# Mutations in a minibinder against a Marithrix AAA family ATPase

The target is an AAA family ATPase from Candidatus Marithrix sp. Canyon 246, possibly a single domain: MLKRSIEYILKTALKISPIVLLKGARQVGKSTLAMSLSKNYIVLDDVSTRISAKDDPNRFIQNLEKPICIDEIQKAPELLESLKLYIDKHRKNGDFLITGSANILDMKAAKDTLAGRIIELIISSKLCKLM

The starting design is a 66-residue minibinder: NEFDLDFPEGMSEEDKERVLEIMRRVKDMGPGEKQKAFQELYYLAMRAILSPEEREIMDEFYRAAQ

The two are predicted to dock like this:
Amino acid sequence: MLKRSIEYILKTALKISPIVLLKGARQVGKSTLAMSLSKNYIVLDDVSTRISAKDDPNRFIQNLEKPICIDEIQKAPELLESLKLYIDKHRKNGDFLITGSANILDMKAAKDTLAGRIIELIISSKLCKLM
Amino acid sequence: NEFDLDFPEGMSEEDKERVLEIMRRVKDMGPGEKQKAFQELYYLAMRAILSPEEREIMDEFYRAAQ
């Protein structure tokens, strides 16, 4: 029930925003949820992927097949500015589902960089107990 | 429906219609309005399945996000 409701609201958010940020603690199943909703998926925990993203963030974003989920965005925060630039030229709702830790510093950077382009959904440990 | 939404079980017809009303207007909203509208969409989705105690927890998160 709760899992289907979160899937529903993520799909709804993707219909109204070019980027949706899914935040929450690691154990809330963010990666599993993100993979179930997105045709294309990358995770920045993968060292090869992360090196490529950090080397040329703009080209990295341009070359991704959209729509896409980018998991663990906090591991390559350089991508945030590149996402902003891409969306400002190619605005299309639902192109990006990004996930990140609940770390306040990482979340503030995402909000500041992507203001006006992002909708954010927070899955807390209290809501996780309901699943 | 026109947005291809698979509404949660237990959502009232009133709440479903409110969701559709919001979705029809979202294209005309500015960024702050969109985020606030999404907070209502989130609340409507969760209200359908939460007990009164669980809803109280969600209301605390909602108020904190204001």
């Amino acid at each position: 029930m709760l899992k289907r409701s979160i899937e529903y609201i993520l799909k709804t958010a993707l219909k109204i925003s070019p980027i949706v940020l899914l935040k929450g603690a690691r154990q809330v199943g963010k990666s599993t949820l993100a993979m179930s909703l997105s045709k294309n998926y990358i995770v920045l925990d993968d060292v090869s992927t992360r090196i490529s993203a950090k080397d040329d963030p703009n080209r990295f974003i341009q070359n991704l097949e959209k729509p896409i989920c980018i998991d663990e965005i906090q591991k390559a925060p350089e991508l945030l500015e590149s996402l902003k630039l891409y969306i400002d030229k190619h605005r299309k709702n639902g192109d990006f589902l990004i996930t990140g830790s609940a770390n306040i510093l990482d979340m503030k950077a995402a909000k500041d960089t992507l203001a006006g382009r992002i909708i954010e959904l927070i899955i807390s440990s209290k809501l996780c107990k309901l699943m | 429906n026109e947005f291809d939404l698979d509404f949660p079980e237990g959502m009232s017809e009133e709440d479903k219609e409110r969701v559709l009303e919001i979705m029809r207007r979202v294209k005309d909203m500015g960024p702050g309005e969109k985020q606030k509208a999404f907070q209502e969409l989130y609340y409507l989705a969760m209200r359908a399945i939460l007990s009164p105690e669980e809803r109280e927890i969600m209301d605390e998160f909602y108020r904190a996000a204001q």

The site is largely hydrophobic. The target contributes Leu2, Ser5, Tyr8, Ile9, Thr12, Ala13, Lys15 and Ile16 from a helical surface, and Ile118 to Ile122 from a neighbouring strand. The binder's second helix places Phe38 and Tyr42 across both elements, while its N-terminal loop gathers Leu5, Phe7 and Pro8 around target Tyr8.

Structures and effects on binding all come from a predictive model's assessment of the interface, and none is measured. Each round mutates the working design, the best design so far.

## Round 1: tyrosine 42 to lysine, methionine 46 to leucine

In the binder's second helix, Tyr42 rests against target Ile9 and Leu121, and Met46 against target Leu2. Predicted affinity increases, and both mutations are carried forward. Lys42 still touches target Ile9 and hydrogen-bonds to the backbone of target Leu130, which binder Leu46 also contacts. Lysine may suit this position because its hydrocarbon stem can pack while its amine reaches a backbone carbonyl, although the two mutations cannot be credited separately.

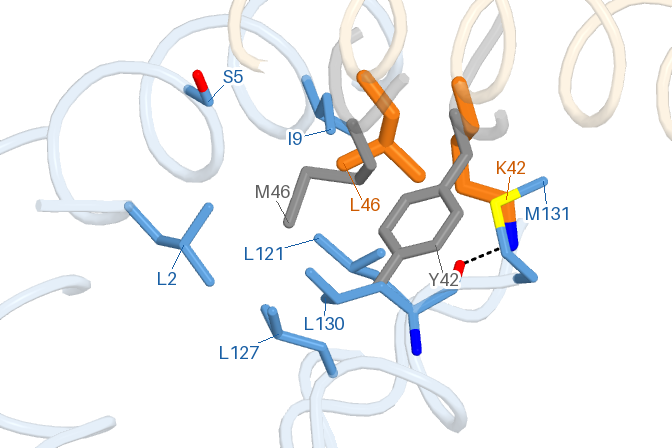
Tyrosine 42 to lysine and methionine 46 to leucine, with old side chains gray, new ones orange, and target residues, including Ile9, Leu121 and Leu130, blue. These views use one predicted model apiece and draw its polar contacts as dashes; the text goes by what most predictions agree on, which may be fewer bonds.

## Round 2: alanine 45 to glycine, tyrosine 62 to tryptophan

Binder Ala45, in the second helix, touches target Tyr8 and Ile9; Tyr62, in the third, has no stable contact. The pair is predicted to improve binding and joins the working design. The Gly45 backbone hydrogen-bonds to target Ser5, and the binder's loop gains contacts, including a salt bridge from Asp6 to target Lys11. Removing the methyl group may allow a closer approach, though the tryptophan could contribute indirectly.

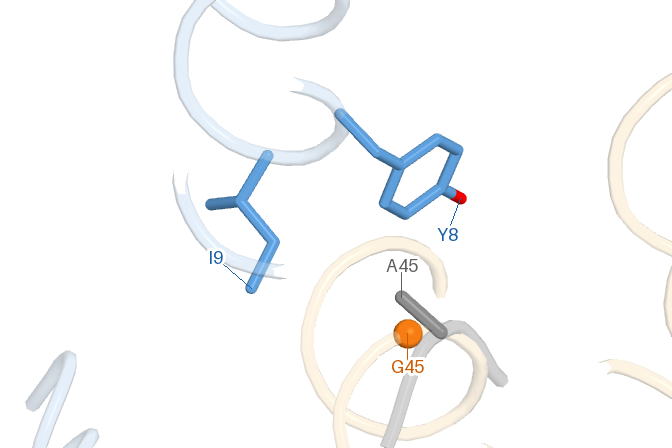
Alanine 45 to glycine, beside target Tyr8 and Ile9.

## Round 3: aspartate 4 to glycine, lysine 42 to glutamine, phenylalanine 61 to leucine

Binder Asp4 makes a backbone hydrogen bond to target Lys11, Lys42 touches target Ile9, and third-helix Phe61 has no steady partner. Predicted affinity decreases sharply, and the mutations are discarded. The binder can no longer be placed reliably; a more flexible loop or the loss of lysine's reach might be responsible.

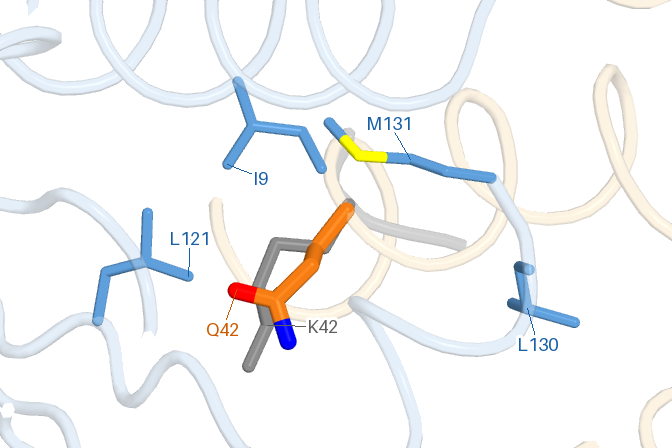
Lysine 42 to glutamine, near target Ile9, Leu121 and Leu130.

## Round 4: methionine 11 to leucine, proline 31 to serine, isoleucine 49 to threonine

The binder's loop residues Met11 and Ile49 touch target Tyr8 and Leu2 respectively, while second-helix Pro31 meets target Gly116. Together the mutations are predicted to impair binding and are dropped. Ser31 and Thr49 keep their partners, but Leu11 loses target Tyr8, suggesting that the shorter, branched side chain accounts for part of the cost.

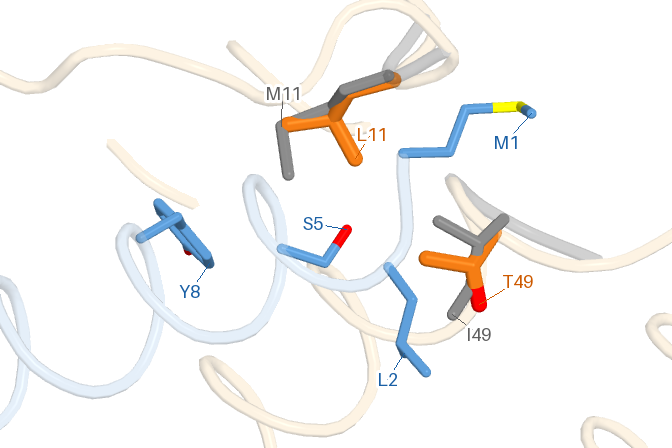
Isoleucine 49 to threonine and methionine 11 to leucine, with target Leu2 and Tyr8.

## Round 5: aspartate 6 to glutamate, methionine 11 to arginine

In the binder's loop, Asp6 pairs with target Lys11 and Met11 lies against target Tyr8. A large decrease in predicted affinity leaves the working design unchanged. No dependable complex emerges. Glutamate preserves the charge but adds length, and arginine brings charge to a packing contact; either could unsettle the loop.

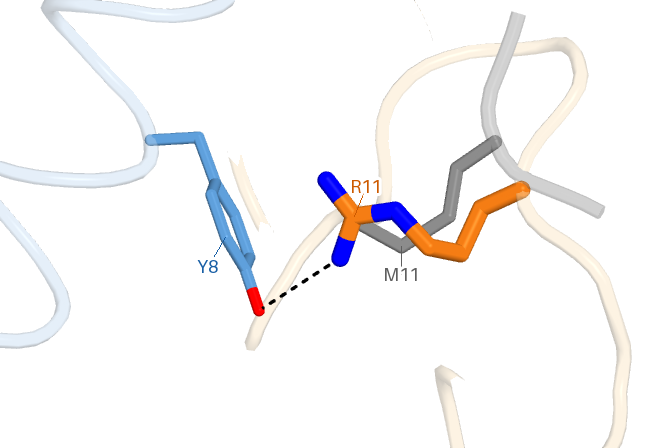
Methionine 11 to arginine, beside target Tyr8.

## Round 6: phenylalanine 7 to aspartate, leucine 46 to glutamine

Binder Phe7 contacts target Tyr8, and Leu46 now sits against target Ile9 and Cys128. The mutations are predicted to impair binding severely and are not kept. The variant's placement is uncertain, but polar groups are costly to bury and probably suit neither contact.

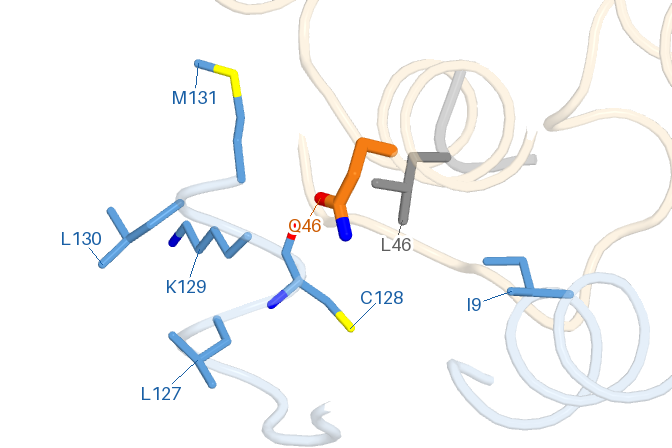
Leucine 46 to glutamine, near target Ile9, Leu127 and Cys128.

## Round 7: proline 8 to tyrosine, leucine 46 to arginine

Binder Pro8 rests on target Ser5 and Tyr8, and Leu46 on target Ile9 and Cys128. Predicted affinity decreases greatly, so the working design stands. The new contacts cannot be read with confidence. Losing proline may loosen the loop, while arginine would bring charge to a nonpolar patch.

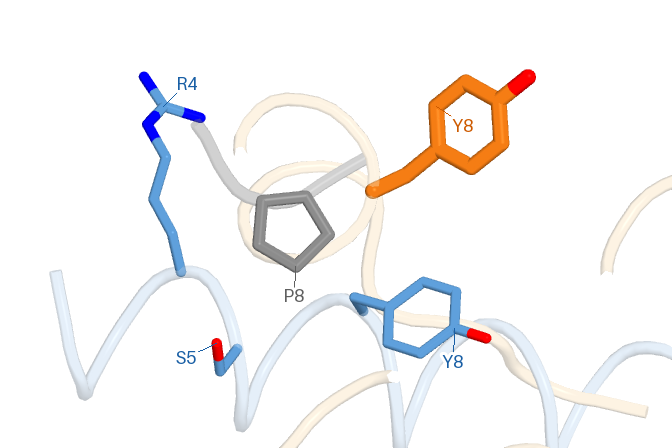
Proline 8 to tyrosine, overlaid on the earlier design's pose, with target Arg4, Ser5 and Tyr8.

## Round 8: phenylalanine 7 to methionine, proline 8 to leucine, glutamate 9 to lysine

These binder residues are consecutive in the loop: Phe7 and Pro8 share target Tyr8, and Glu9 touches target Met1. The combination is predicted to impair binding greatly and is set aside. No clear binding mode remains. Positions 7 and 8 stay hydrophobic, so their ring shapes may matter, although the charge reversal at 9 is another candidate.

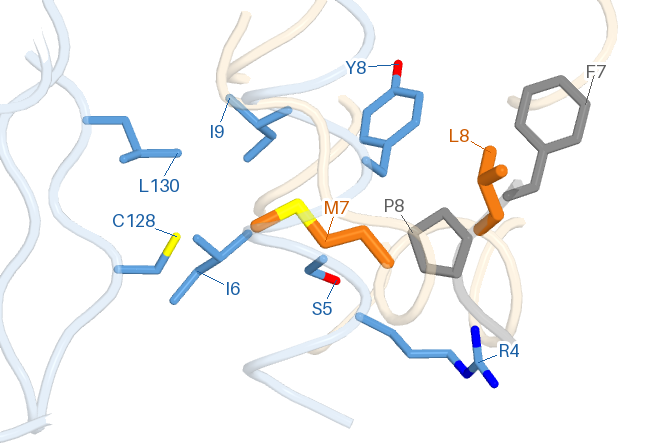
Proline 8 to leucine and phenylalanine 7 to methionine, superimposed on the earlier design's pose near target Ser5 and Tyr8.

## Round 9: proline 31 to phenylalanine, phenylalanine 38 to tyrosine, isoleucine 49 to leucine

Binder Phe38 sits among target Ile9, Ala13, Ile16, Ile119 and Leu121. On either side, binder Pro31 and Ile49 touch target Gly116 and Leu2 respectively. Predicted affinity decreases, and none of the mutations is retained. Tyr38 keeps the packing and hydrogen-bonds to the backbone of target Ile9, Phe31 keeps its partner, and Leu49 adds target Met1 and Ser5. However, binder Gly45 loses its hydrogen bond to target Ser5. The added contacts may come at the price of a less well seated helix.

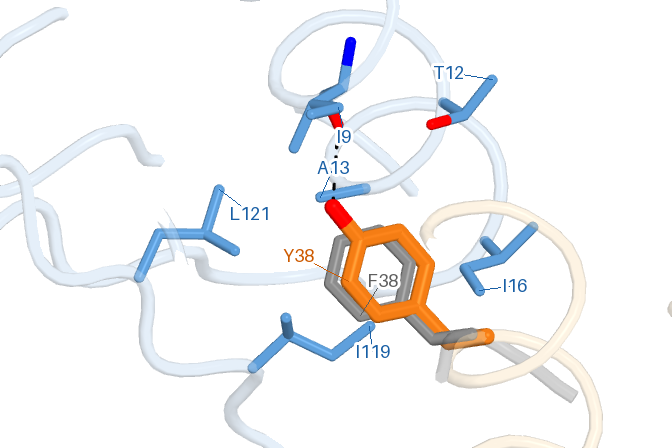
Phenylalanine 38 to tyrosine, among target Ile9, Ala13, Ile16, Ile119 and Leu121.

## Round 10: phenylalanine 38 to histidine, leucine 46 to phenylalanine

Binder Phe38 spans the target's helix and strand, while Leu46 meets target Ile9 and Cys128. This pair is predicted to impair binding strongly and is discarded. Without a trustworthy structure the cause is conjectural: histidine may be too polar for the hydrophobic centre, or phenylalanine too bulky at 46.

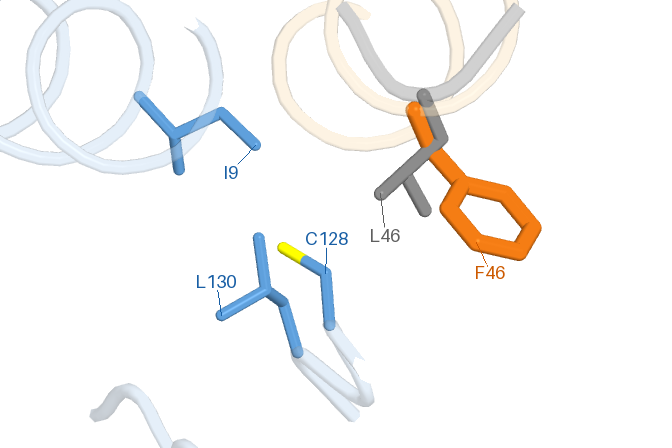
Leucine 46 to phenylalanine, laid onto the earlier design's pose beside target Ile9, Cys128 and Leu130.

## Round 11: phenylalanine 3 to tyrosine, phenylalanine 7 to tryptophan, methionine 11 to asparagine

In the binder's loop, Phe3 makes a backbone hydrogen bond to target Lys15, while Phe7 and Met11 touch target Tyr8. Predicted affinity decreases steeply, and the original residues stay. The model finds no convincing arrangement, perhaps because a larger ring and a short polar side chain disturb the packing around that tyrosine.

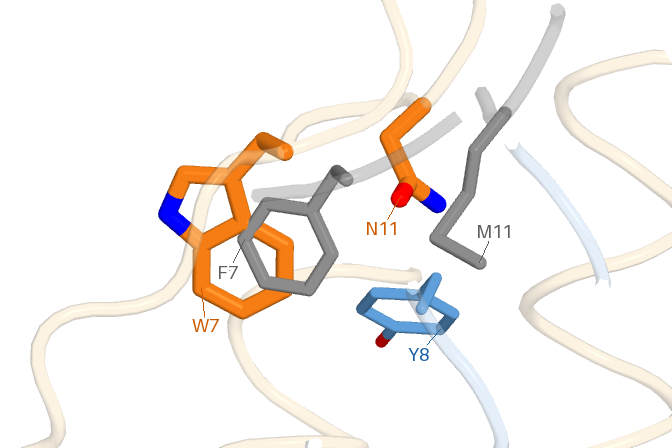
Phenylalanine 7 to tryptophan and methionine 11 to asparagine, around target Tyr8.

## Round 12: aspartate 4 to asparagine, leucine 5 to phenylalanine, aspartate 6 to asparagine

Both binder aspartates engage target Lys11, and Leu5 between them touches target Lys15. The variant is rejected after a large decrease in predicted affinity. Its contacts are uncertain, but removing negative charge near two target lysines, or crowding position 5, could explain the result.

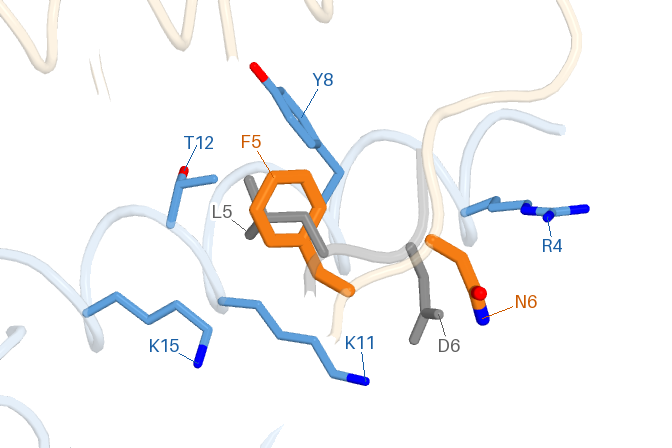
Leucine 5 to phenylalanine and aspartate 6 to asparagine, near target Tyr8, Lys11 and Lys15.

## Round 13: isoleucine 49 to proline, methionine 58 to leucine, glutamate 60 to alanine

Binder Ile49 touches target Leu2 from the loop after the second helix; Met58 and Glu60, in the third helix, lack lasting contacts. Predicted affinity increases, and all three mutations enter the working design. Pro49 now rests on target Met1, while Leu58 and Ala60 remain unengaged. Proline may stiffen the turn, but the contacts alone do not explain the gain.

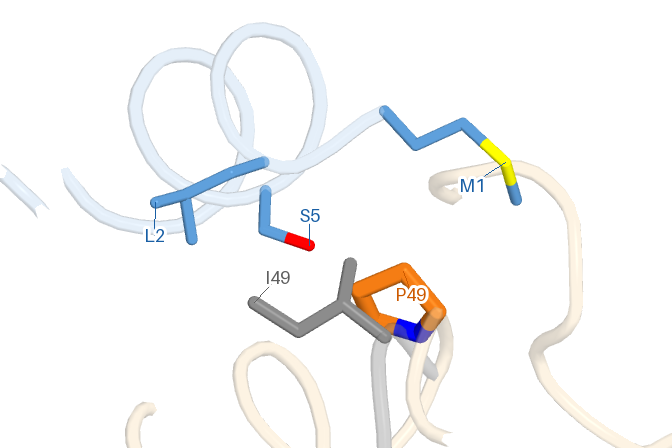
Isoleucine 49 to proline, with target Met1, Leu2 and Ser5.

## Round 14: asparagine 1 to glutamine, aspartate 6 to asparagine, glutamine 35 to isoleucine

Binder Asn1 has no regular partner, Asp6 forms the salt bridge with target Lys11, and second-helix Gln35 hydrogen-bonds to the backbone of target Ile118. These mutations are predicted to impair binding severely and are dropped. No reliable pose results. Asparagine cannot form a salt bridge, nor isoleucine a side-chain hydrogen bond, and either loss may contribute.

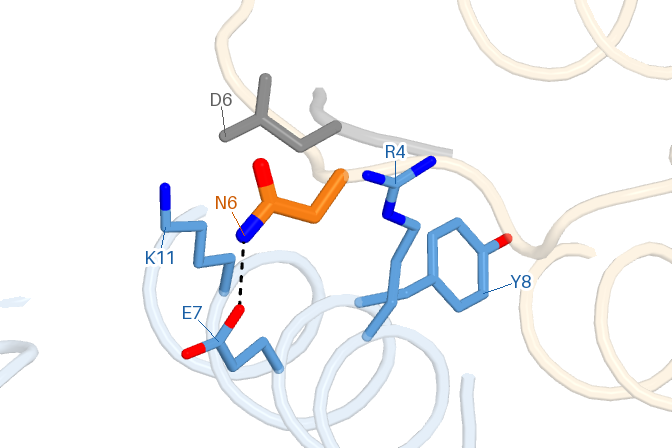
Aspartate 6 to asparagine, near target Arg4, Glu7, Tyr8 and Lys11.

## Round 15: serine 12 to threonine, glutamate 14 to alanine, glutamine 39 to asparagine

These binder residues lie in the N-terminal loop, first helix and second helix respectively, and none consistently touches the target. The set is predicted to improve binding and is carried forward. The new residues also lack stable contacts, so the effect appears indirect. Binder Leu5 gains target Tyr8, and binder Lys34 and Gln35 gain target Ile119. Meanwhile, binder Asp6, Val19 and Gln35 lose their respective links to target Lys11, Tyr8 and Ile118, suggesting that the salt bridge is dispensable here.

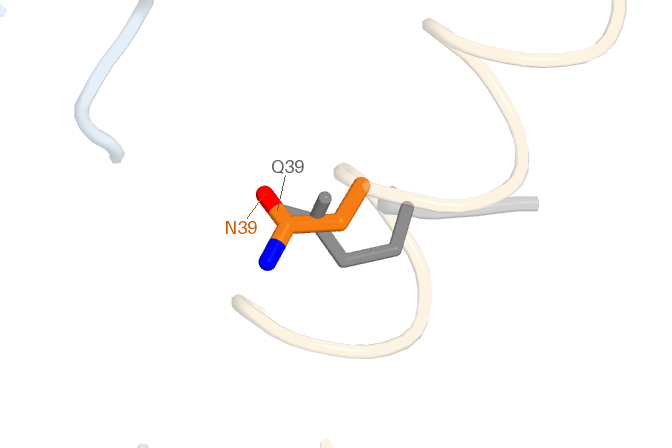
Glutamine 39 to asparagine, with no target residue close enough to draw.

## Round 16: proline 8 to phenylalanine, phenylalanine 38 to leucine

Binder Pro8 contacts target Ser5 and Tyr8, and Phe38 occupies the hydrophobic centre. Predicted affinity decreases sharply, so both are left as they were. The variant has no well-defined placement. Leucine may underfill the centre, and the loop again loses proline's rigidity.

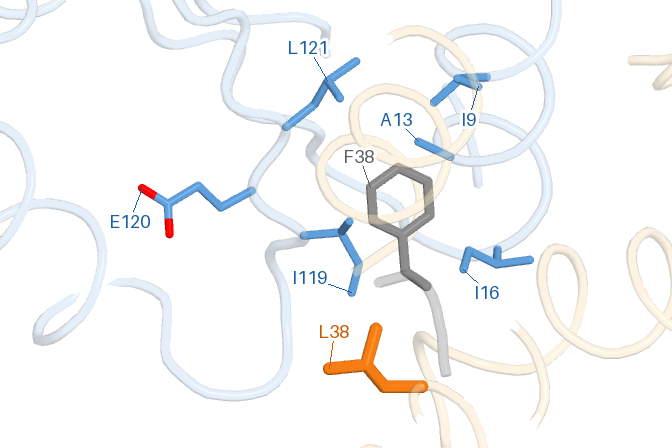
Phenylalanine 38 to leucine, overlaid on the earlier design's pose among target Ile9, Ile16, Ile119 and Leu121.

## Round 17: leucine 5 to histidine, phenylalanine 38 to leucine, lysine 42 to valine

Binder Leu5 touches target Tyr8 and Lys15. One turn from the central Phe38, Lys42 now lies along target Ile9 and Leu121 and hydrogen-bonds to the backbone of target Ile122. The mutations are predicted to impair binding greatly and are not adopted. The geometry is unresolved, but smaller side chains at 38 and 42 could leave a gap, and histidine may pack poorly in the loop.

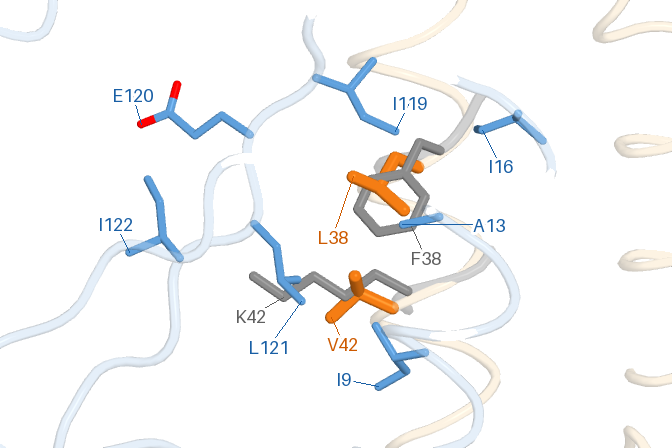
Phenylalanine 38 to leucine and lysine 42 to valine, with target Ile9, Leu121 and Ile122.

## Round 18: phenylalanine 7 to leucine, valine 26 to alanine, lysine 42 to leucine

Binder Phe7 meets target Tyr8, first-helix Val26 meets target Ile16, and Lys42 links the target's helix and strand. A large decrease in predicted affinity follows, and the working design is retained. No credible complex is obtained. Two packing groups shrink and leucine cannot make lysine's hydrogen bond, any of which might matter.

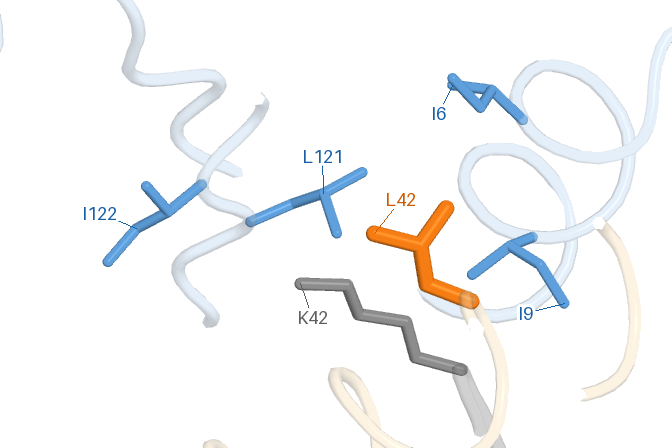
Lysine 42 to leucine, near target Ile6, Ile9, Leu121 and Ile122.

## The final design and the target's preferences

The best design is that of round 15, combining the mutations of rounds 1, 2, 13 and 15. Its predicted affinity is far higher than that of the starting design, and its interface is modelled with confidence.

Final sequence: NEFDLDFPEGMTEADKERVLEIMRRVKDMGPGEKQKAFNELKYLGLRAPLSPEEREILDAFWRAAQ

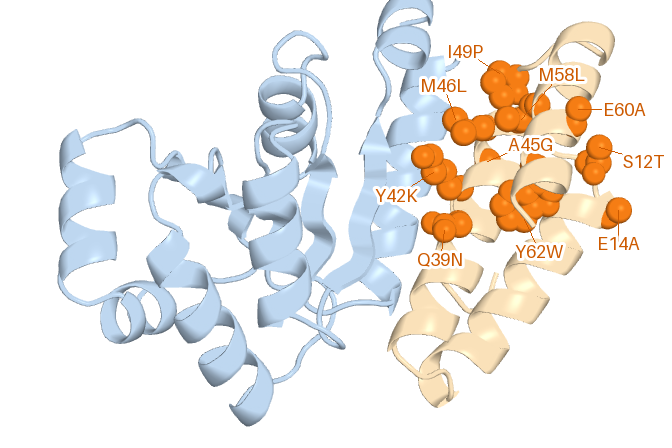
The final complex, with the target pale blue, the binder pale orange and side chains that differ from the start as orange spheres.

The predictions favor a binder helix with phenylalanine at 38, set among target Ile9, Ala13, Ile16, Ile119 and Leu121. Around it, long side chains with polar tips, Lys34, Gln35 and Lys42, both pack and hydrogen-bond to the target backbone, at Ile16, Glu120 and Ile122 respectively. Further along, the preferred binder has a minimal residue, Gly45, at target Ser5, a medium-sized hydrophobic one, Leu46, against target Ile9 and Leu127, and Pro49 against target Met1.

They also favor a nonpolar loop in which binder Leu5, Phe7, Pro8 and Met11 surround target Tyr8. Changes to avoid include reshaping that cluster, replacing Phe38 or Lys42, and putting polar or bulky groups at 46. Because every round combines mutations, these preferences are better supported as a pattern than for any single residue.